# Shaping an antibody interface against an HTH-type transcriptional activator

The target is a helix-turn-helix (HTH) type transcriptional activator from Bacillales, and the sequence here may be just one domain of it. The site spans strands, loops and parts of nearby helices, mixing charged side chains with small nonpolar patches. The binder is an antibody Fv.

Target sequence: MESSCQVDTALEILVGKWKHKILFQLINHDVMRFNELKRSIPGITQKMLTSQLRELEQNDIIQRQVYPQIPPKVEYSMTPYGESLKPLLDAMHSWGSNHIKHLDQLFPQTNEQ

Starting design: VH: EVKLLESGPGLVAPSESLSITCTISGFSISNKYLSWIRQPPGKGLEWLGVIDHEGDVDFNSLFKSRLSITRDNSKSQVFLEMDSLQTDDTAMYYCAKNKRGKTIDYWGQGTSVTVSS VL: EIVMTQSPKFMSTSIGDRVNITCKATQNVKNYLTWYQQKPGQSPQALIFLASNRFTGVPARFTGSGSGTDFTLTINNVKSEDLADYFCLQTYGEEPTFGSGTKLEIK

Structure prediction before any mutation:
């Protein structure tokens, strides 16, 4: 029970449709601008991306750098602390892939119909 | 292992142009920013510019009219061109790998360029 | 343009000493500051990023501190291989700028 309380803490940061997609993009692309992120994540709205990025920034997972120019250039990247999430995200991805294979093994004849 | 290797002409006559090629290994440059820096003899470091992953360049405003920076991701190369060289352009020229935007984390070995008639 | 001023320009120290090198910015650069070491005859190597984070492989005796306009690189227990020039770089502005440099010599 006590260890599941700390799992709750991790889930509060990672829950939802969007944060893991944002994090994979920033891990794989080093630095991205807002419109690049939006284009790379089909279905996300500007309002949703803004709120997700703000939450990740508030938790020190990503950094947002604004260059003082006209128009302002804004860049997003992983913080050193945020990079520590990569092993967790990789493990979740691997488990999900294995789960899909498991279901395919259970229902192969259904797929033929 | 990250490696950046600059290759340039060594000696350039005044008023001529400089071309330096940086050949990179140990990582894919396709999603990286890359920088050019120079160091005149006995002096500090001068930031020349950065090329982003989309090919857009931010230049040092003092050199902007004379500089061109381009990249060829398929060859893992970045190019510096500088026009109208004078003797005070004599320096060690470095290419560098960026991380998190404009932060420089790895430097090439540098190539010496002397401008002399 | 954001000007980065380092002090001292030159420092002579003994093995085992603690050394502080400062870098001051003319504008707030938040924590977008990187420290570099350049040994004689070599290209620069990165030490500290985002003001206080060591790059992989950098000895723990190197620490960075500060934010905004005032930054310090501290070298604890100086060793003979620490003989080098030290530079800061701000990457907050549109045009990154290097500090003026500090030459560290070992007695």
């Amino acid at each position: 029970m006590e260890s599941s309380c700390q799992v709750d803490t991790a889930l509060e940061i990672l829950v939802g449709k969007w944060k893991h997609k944002i994090l994979f993009q920033l891990i794989n692309h080093d630095v991205m601008r807002f419109n690049e992120l939006k284009r790379s994540i089909p279905g996300i709205t500007q309002k949703m991306l803004t709120s997700q990025l703000r939450e990740l920034e508030q938790n020190d997972i990503i950094q947002r750098q604004v260059y003082p120019q006209i128009p302002p250039k804004v860049e997003y990247s992983m913080t050193p602390y945020g990079e520590s999430l990569k092993p967790l995200l990789d493990a979740m991805h691997s488990w999900g892939s294995n789960h899909i294979k498991h279901l395919d093994q259970l229902f192969p004849q259904t797929n033929e119909q | 292992e990250v490696k950046l290797l600059e290759s340039g002409p060594g000696l350039v006559a005044p008023s001529e142009s400089l071309s330096i090629t940086c050949t990179i290994s140990g990582f894919s440059i396709s999603n990286k920013y890359l920088s050019w820096i120079r160091q005149p003899p006995g002096k500090g470091l001068e930031w020349l510019g950065v090329i982003d992953h989309e090919g857009d360049v931010d230049f040092n405003s003092l050199f902007k009219s004379r500089l061109s920076i381009t990249r060829d991701n398929s060859k893992s190369q970045v190019f510096l061109e500088m026009d109208s060289l004078q003797t005070d352009d004599t320096a060690m020229y470095y290419c560098a790998k960026n991380k998190r935007g404009k932060t420089i984390d790895y430097w090439g070995q540098g190539t010496s360029v002397t401008v002399s008639s | 343009e954001i000007v980065m001023t380092q002090s001292p320009k030159f420092m002579s120290t003994s093995i085992g000493d603690r050394v502080n090198i400062t870098c001051k910015a003319t504008q707030n650069v938040k924590n977008y500051l990187t420290w570099y070491q350049q040994k004689p005859g070599q290209s620069p190597q990165a030490l500290i990023f985002l003001a206080s984070n060591r790059f992989t492989g950098v000895p723990a005796r190197f620490t960075g501190s500060g934010s905004g306009t005032d930054f310090t690189l501290t070298i604890n227990n100086v060793k003979s291989e620490d003989l080098a020039d030290y530079f800061c770089l701000q990457t907050y502005g549109e045009e990154p700028t290097f500090g003026s440099g500090t030459k560290l010599e070992i007695k």

Numbering runs sequentially along each chain rather than following an antibody scheme. Binder residues are labelled heavy or light, and unlabelled residues belong to the target. All structures and binding effects here are computed, and only experiments could confirm them.

In the starting model, heavy CDR-H2 sets acidic side chains against the target's R33 and K73, while heavy Y33 lies on V31 and E75. In CDR-H3, heavy R100 reaches across to E83 and heavy K102 rests on Y67. The light chain covers Q65, P68, Q69 and P80. Each trial modifies the best design so far, called the reference, and is compared with it.

## CDR-H3 and the neighbouring light-chain loops

Trial 1, heavy K102R/light E94T, scores above the starting design. Heavy R102 packs on Y67 as the lysine did, though it lies near the like charge of K73, and light T94 keeps the glutamate's contact with Q69. Elsewhere, heavy D56 gains a salt bridge to K73 and heavy D58 a hydrogen bond to Q69. Arginine's flat guanidinium group may suit the tyrosine ring, but this trial cannot divide the credit. Both mutations enter the reference.

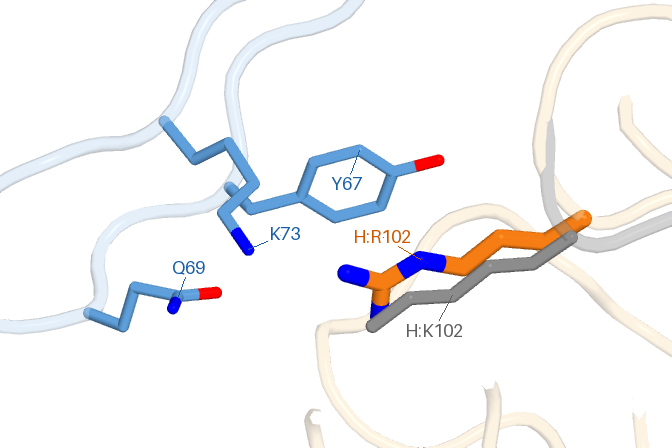
Heavy K102R beside target Y67, Q69 and K73, with the old side chain gray, the new one orange and target residues blue. Each close-up shows one of several predicted models, with close polar atoms joined by dashes; only those that persist from model to model count as bonds in the text.

In trial 2, heavy G101N/R102Q, predicted binding is sharply reduced. In the reference, heavy G101 only grazes D30, V31 and E75, and heavy R102 lies on Y67. The variant has no reliable pose, so its contacts cannot be read. Either adding a side chain at the glycine or losing the arginine could be responsible, and neither mutation is kept.

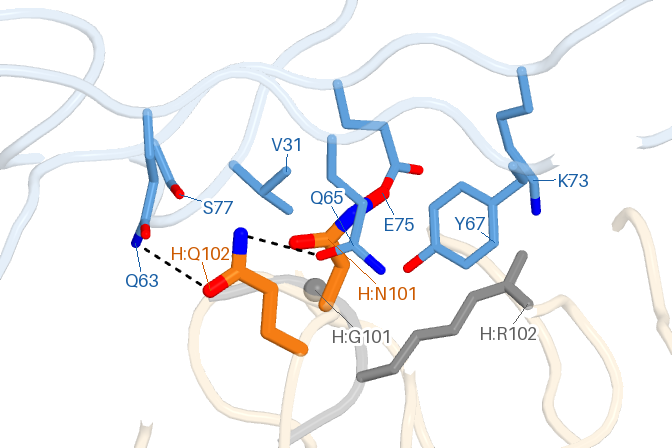
Heavy G101N/R102Q among target V31, Q63, Q65, Y67, K73, E75 and S77.

Trial 3, light N53H, leaves predicted binding essentially unchanged. This CDR-L2 position packs on P80 as either asparagine or histidine. A proline side chain offers no hydrogen-bonding partner, so simple surface contact may be all that is available. The reference keeps asparagine.

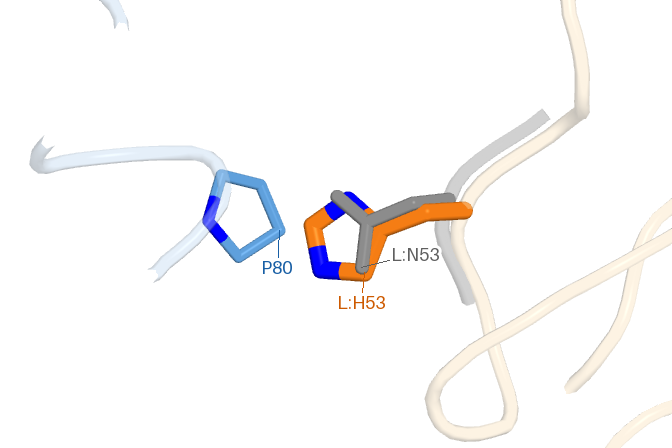
Light N53H next to target P80.

Trial 4, heavy G101K, scores far below the reference. Lysine might seem a natural partner for nearby D30 and E75, yet the model cannot place this variant with confidence. Glycine takes little room and allows backbone angles that other residues disfavor, and the loop may need either property. It stays.

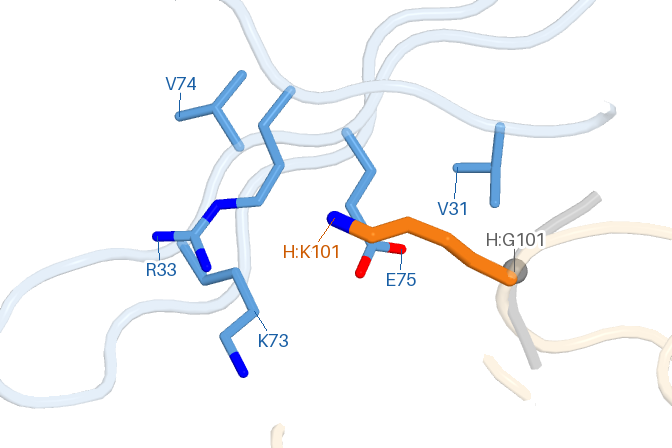
Heavy G101K, laid onto the earlier design's pose, near target V31, R33, K73 and E75.

Heavy R102A, in trial 5, is expected to hurt badly. Alanine removes the like charge near K73, but it also removes most of the side chain that covered Y67, and no dependable pose emerges. The arginine presumably contributes more than any repulsion costs, and it is retained.

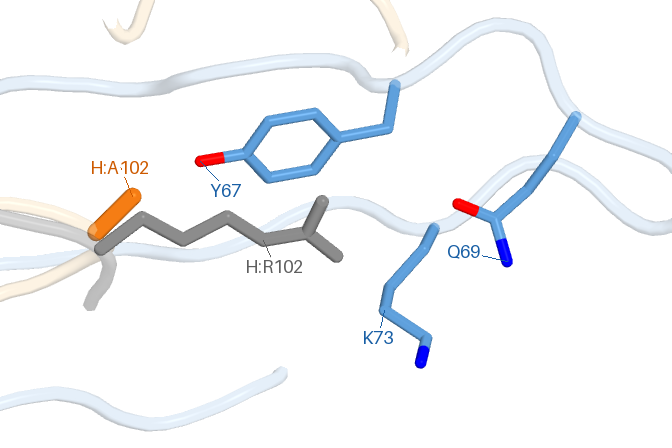
Heavy R102A, overlaid on the earlier design's pose, with target Y67, Q69 and K73.

## The heavy chain along the strands and toward E83

Trial 6 combines heavy D58G/N98L and scores far below the reference. Heavy D58 had a hydrogen bond to Q69 and a salt bridge to K73, whereas heavy N98 only brushed D30. The variant's placement is too uncertain to interpret. Losing the carboxylate is a plausible cause, but leucine could also disturb CDR-H3. Both mutations are dropped.

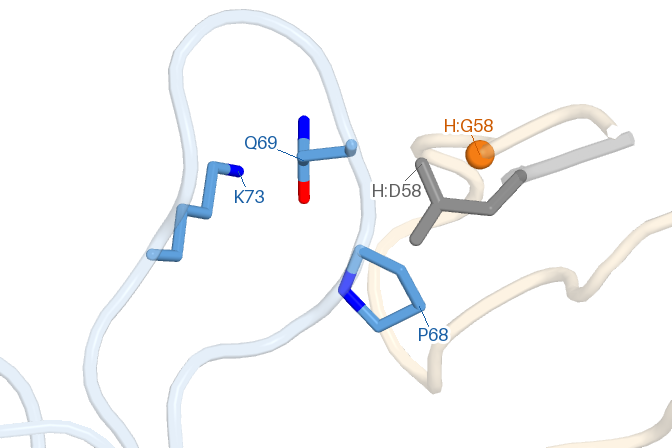
Heavy D58G near target P68, Q69 and K73.

With heavy R102K in trial 7, predicted binding is greatly reduced. This restores the original lysine while keeping light T94, and the arginine's packing on Y67 gives way to a complex with no trustworthy pose. Positive charge alone therefore seems insufficient in this background, and the guanidinium's shape may matter. Lysine did pack on Y67 in the starting design, so the contacts do not explain the size of the drop. Arginine remains.

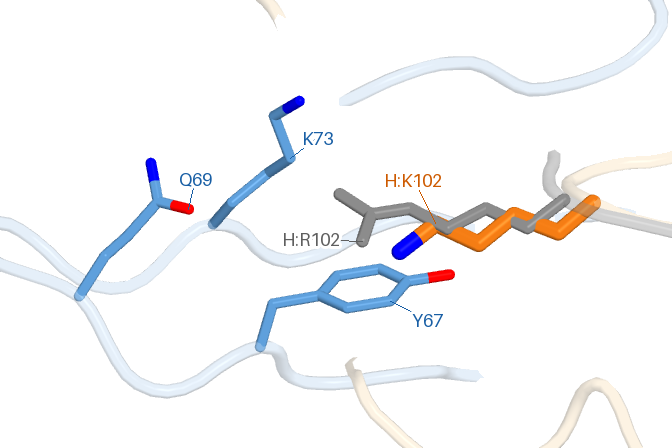
Heavy R102K alongside target Y67, Q69 and K73.

Trial 8, heavy R100D, scores below the reference. The arginine forms a salt bridge with E83, packs on S77 and P80, and hydrogen-bonds to the backbone of M78, while its own backbone bonds to D30. Aspartate merely skims V31, Q63 and S77, and the bridge from heavy D56 to K73 also disappears. Heavy K32 picks up a salt bridge to D30 and a hydrogen bond to the N28 backbone, apparently without making up the loss. A short acid seems poorly suited to reaching an acidic partner, and it is discarded.

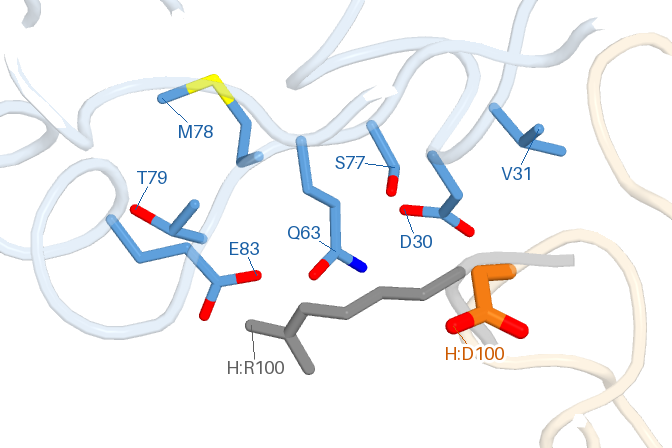
Heavy R100D with target D30, V31, Q63, S77, M78 and E83.

Trial 9, heavy R100F/light Y32F, is expected to hurt. Heavy F100 packs against E83 but cannot reproduce the arginine's salt bridge or side-chain hydrogen bonding, and heavy K32 again engages N28 and D30. Light F32 packs on Q65 just as tyrosine did. The contacts point toward heavy position 100, although the light mutation may contribute. Neither is kept.

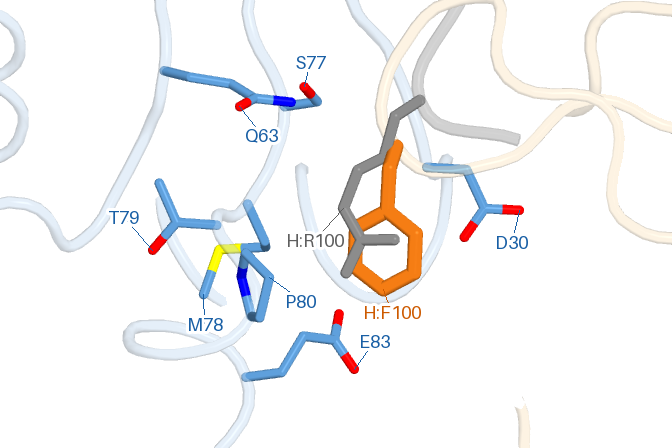
Heavy R100F near target D30, S77, M78, P80 and E83.

## Contacts around H29, R33, Y67 and P80

In trial 10, heavy N31L/D52L scores about level with the reference. Leucine in CDR-H1 packs on H29 as asparagine did. In CDR-H2, heavy D52 has only a marginal contact with R33 in this reference, and its replacement packs on K73. Heavy H53 trades its hydrogen bond to E36 for packing on H29 and a bond to that residue's backbone, while heavy K32 gains contact with D30. These exchanges may simply cancel, and the reference stands.

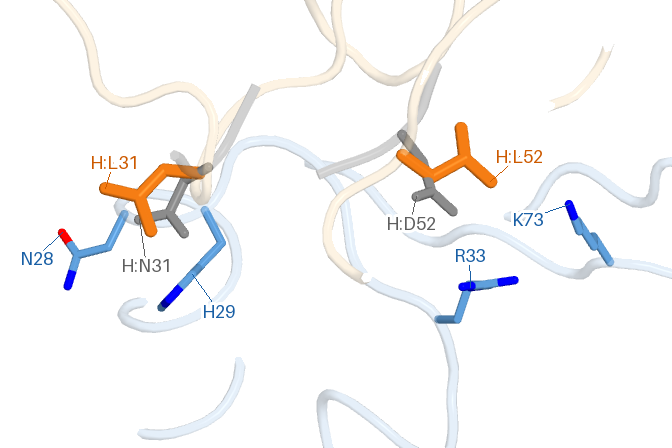
Heavy N31L/D52L with target N28, H29, R33 and K73.

Trial 11, heavy R102F/light L50W, leaves predicted binding severely reduced. The original residues packed on Y67 and P80, respectively. Aromatic rings often pair well with tyrosine and proline, but this variant yields no credible pose. The result fits the other losses on replacing heavy R102, though crowding by tryptophan cannot be excluded. Both mutations are set aside.

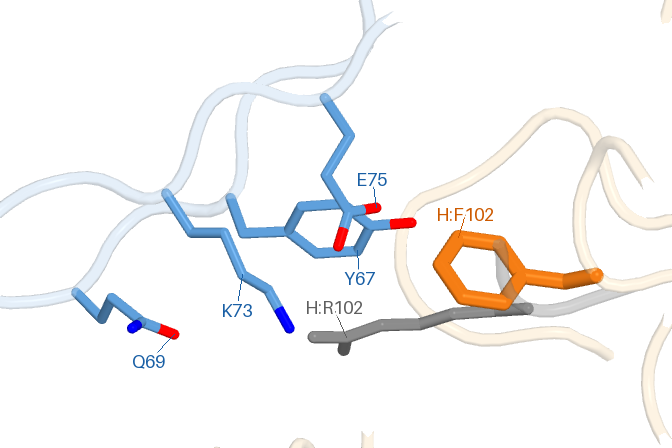
Heavy R102F facing target Y67, Q69, K73 and E75.

With heavy D52E in trial 12, predicted binding is improved. Where aspartate scarcely reached R33, glutamate forms salt bridges with both R33 and K73. Heavy H53 also gains a hydrogen bond to the H29 backbone. The extra methylene probably lets the same charge reach these basic partners, outweighing its closeness to acidic E75. This single mutation joins the reference.

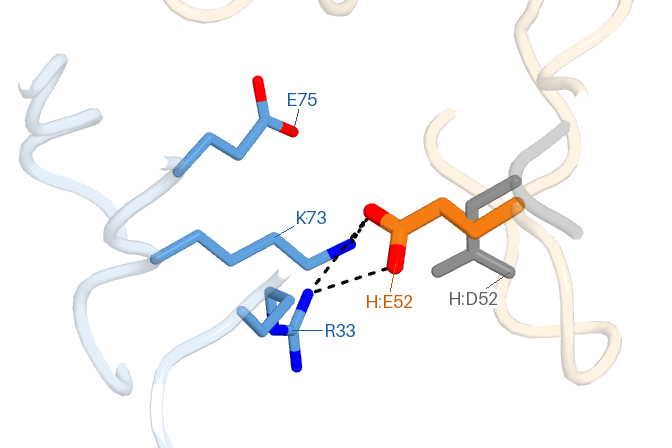
Heavy D52E among target R33, K73 and E75.

Trial 13, heavy R100H/light G93S, scores below the new reference. Histidine hydrogen-bonds to E83 but gives up the salt bridge and the contacts with D30, S77, M78 and P80. Heavy K32 once more engages N28 and D30. Light position 93 barely reaches Y67 as either glycine or serine. Histidine, shorter and mostly neutral, is the likelier cause of the loss, and neither mutation is adopted.

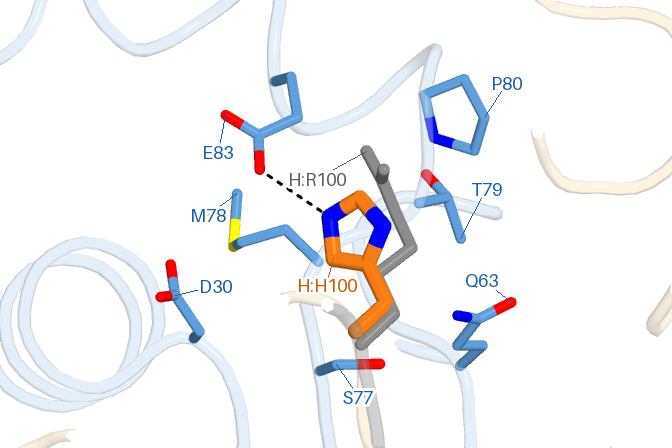
Heavy R100H beside target D30, S77, M78, P80 and E83.

## CDR-H1 and the CDR3 loops

Heavy N31K, in trial 14, is expected to make little difference. Lysine packs on H29, as asparagine and leucine did, and its charge finds no salt-bridge partner. This position appears to tolerate varied chemistry, and asparagine stays.

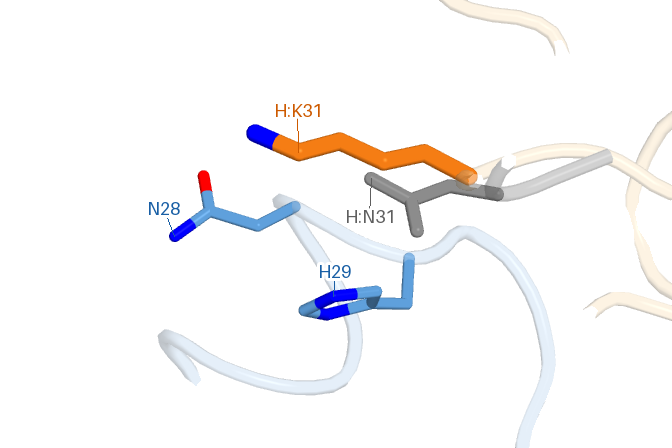
Heavy N31K next to target N28 and H29.

For trial 15, heavy N31K/light G93S, predicted binding is about unchanged. Heavy K31 still packs on H29, and light S93 remains at the fringe of Y67. New salt bridges join heavy K99 to E83 and heavy R102 to E75, yet bring no clear benefit, a reminder that extra modelled contacts need not make a better design. The pair is not carried forward.

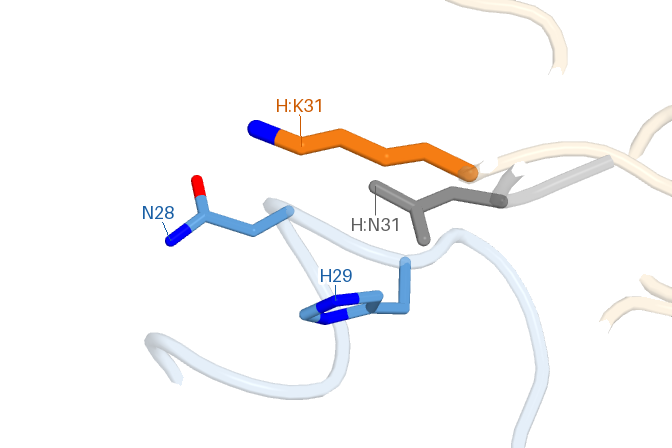
Heavy N31K, from the double mutant, with target N28 and H29.

Trial 16 tests light G93S alone and scores much the same as the reference. Serine adds a glancing contact with P68 to the faint one with Y67, light Y92 packs on P68, and heavy R102 bridges to E75. The serine is not kept, but its neutrality supports attributing the loss in trial 13 to heavy R100H.

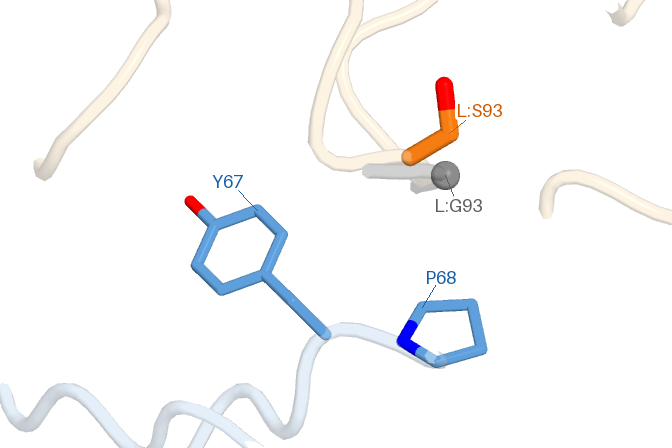
Light G93S near target Y67 and P68.

Trial 17, heavy G101V, is expected to hurt greatly. Valine packs on Q63 and Q65, whereas glycine lay lightly against D30, V31 and E75. Meanwhile heavy R100 loses its backbone hydrogen bond to D30 and its packing on S77, and heavy H53 loses its bond to the H29 backbone. Heavy K32 gains contacts with N28 and D30. The branched side chain appears to shift the loop at its neighbours' expense, consistent with the losses for lysine and for the asparagine-containing pair. Glycine is retained.

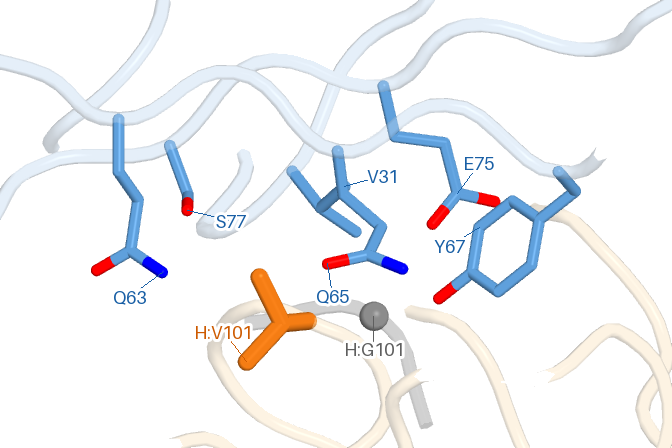
Heavy G101V with target V31, Q63, Q65, Y67, E75 and S77.

## What this target wants from a binder

The best design is the one from trial 12, carrying heavy D52E/K102R and light E94T. It scores above the start, and its predicted interface is moderately confident.

Final design: VH: EVKLLESGPGLVAPSESLSITCTISGFSISNKYLSWIRQPPGKGLEWLGVIEHEGDVDFNSLFKSRLSITRDNSKSQVFLEMDSLQTDDTAMYYCAKNKRGRTIDYWGQGTSVTVSS VL: EIVMTQSPKFMSTSIGDRVNITCKATQNVKNYLTWYQQKPGQSPQALIFLASNRFTGVPARFTGSGSGTDFTLTINNVKSEDLADYFCLQTYGTEPTFGSGTKLEIK

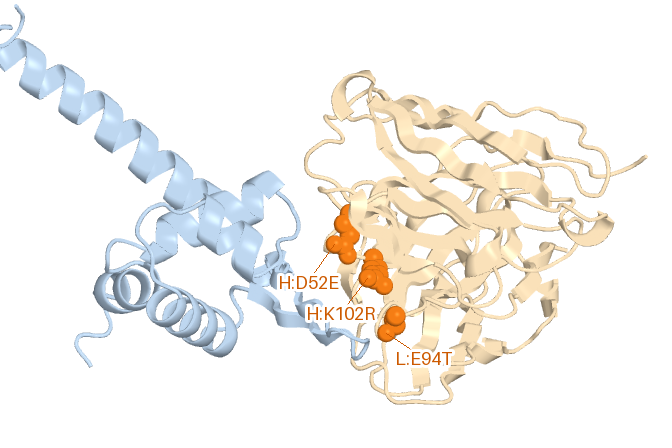
The whole final complex, with the target pale blue, the binder pale orange and the side chains that differ from the start shown as orange spheres.

The predictions favor an arginine-glycine-arginine run at heavy positions 100 to 102. Heavy R100 supplies the length, charge and hydrogen bonding to span S77, M78, P80 and E83. Heavy G101 seems to need to stay free of a side chain. Heavy R102 lies on Y67, where even lysine is a poor substitute in this background.

They also favor an acidic CDR-H2 facing the target's basic residues. Glutamate at heavy position 52 reaches R33 and K73 better than aspartate does. In the final model, heavy E54 pairs with R39, heavy D56 with R33 and heavy D58 with K73, though none of these three was tested alone.

Heavy Y33 and heavy H53 add packing and hydrogen bonds around V31. Light Y32, light T91 and light Y92 meet Q65, light T94 meets Q69, and light F49 and light L50 cover P80. The individual importance of these contacts is unresolved. Heavy position 31 and light positions 53 and 93 accept the substitutions tried with no clear gain.

The predictions argue against adding bulk at heavy 101, replacing either flanking arginine, or accepting a new contact that displaces the established ones around CDR-H3.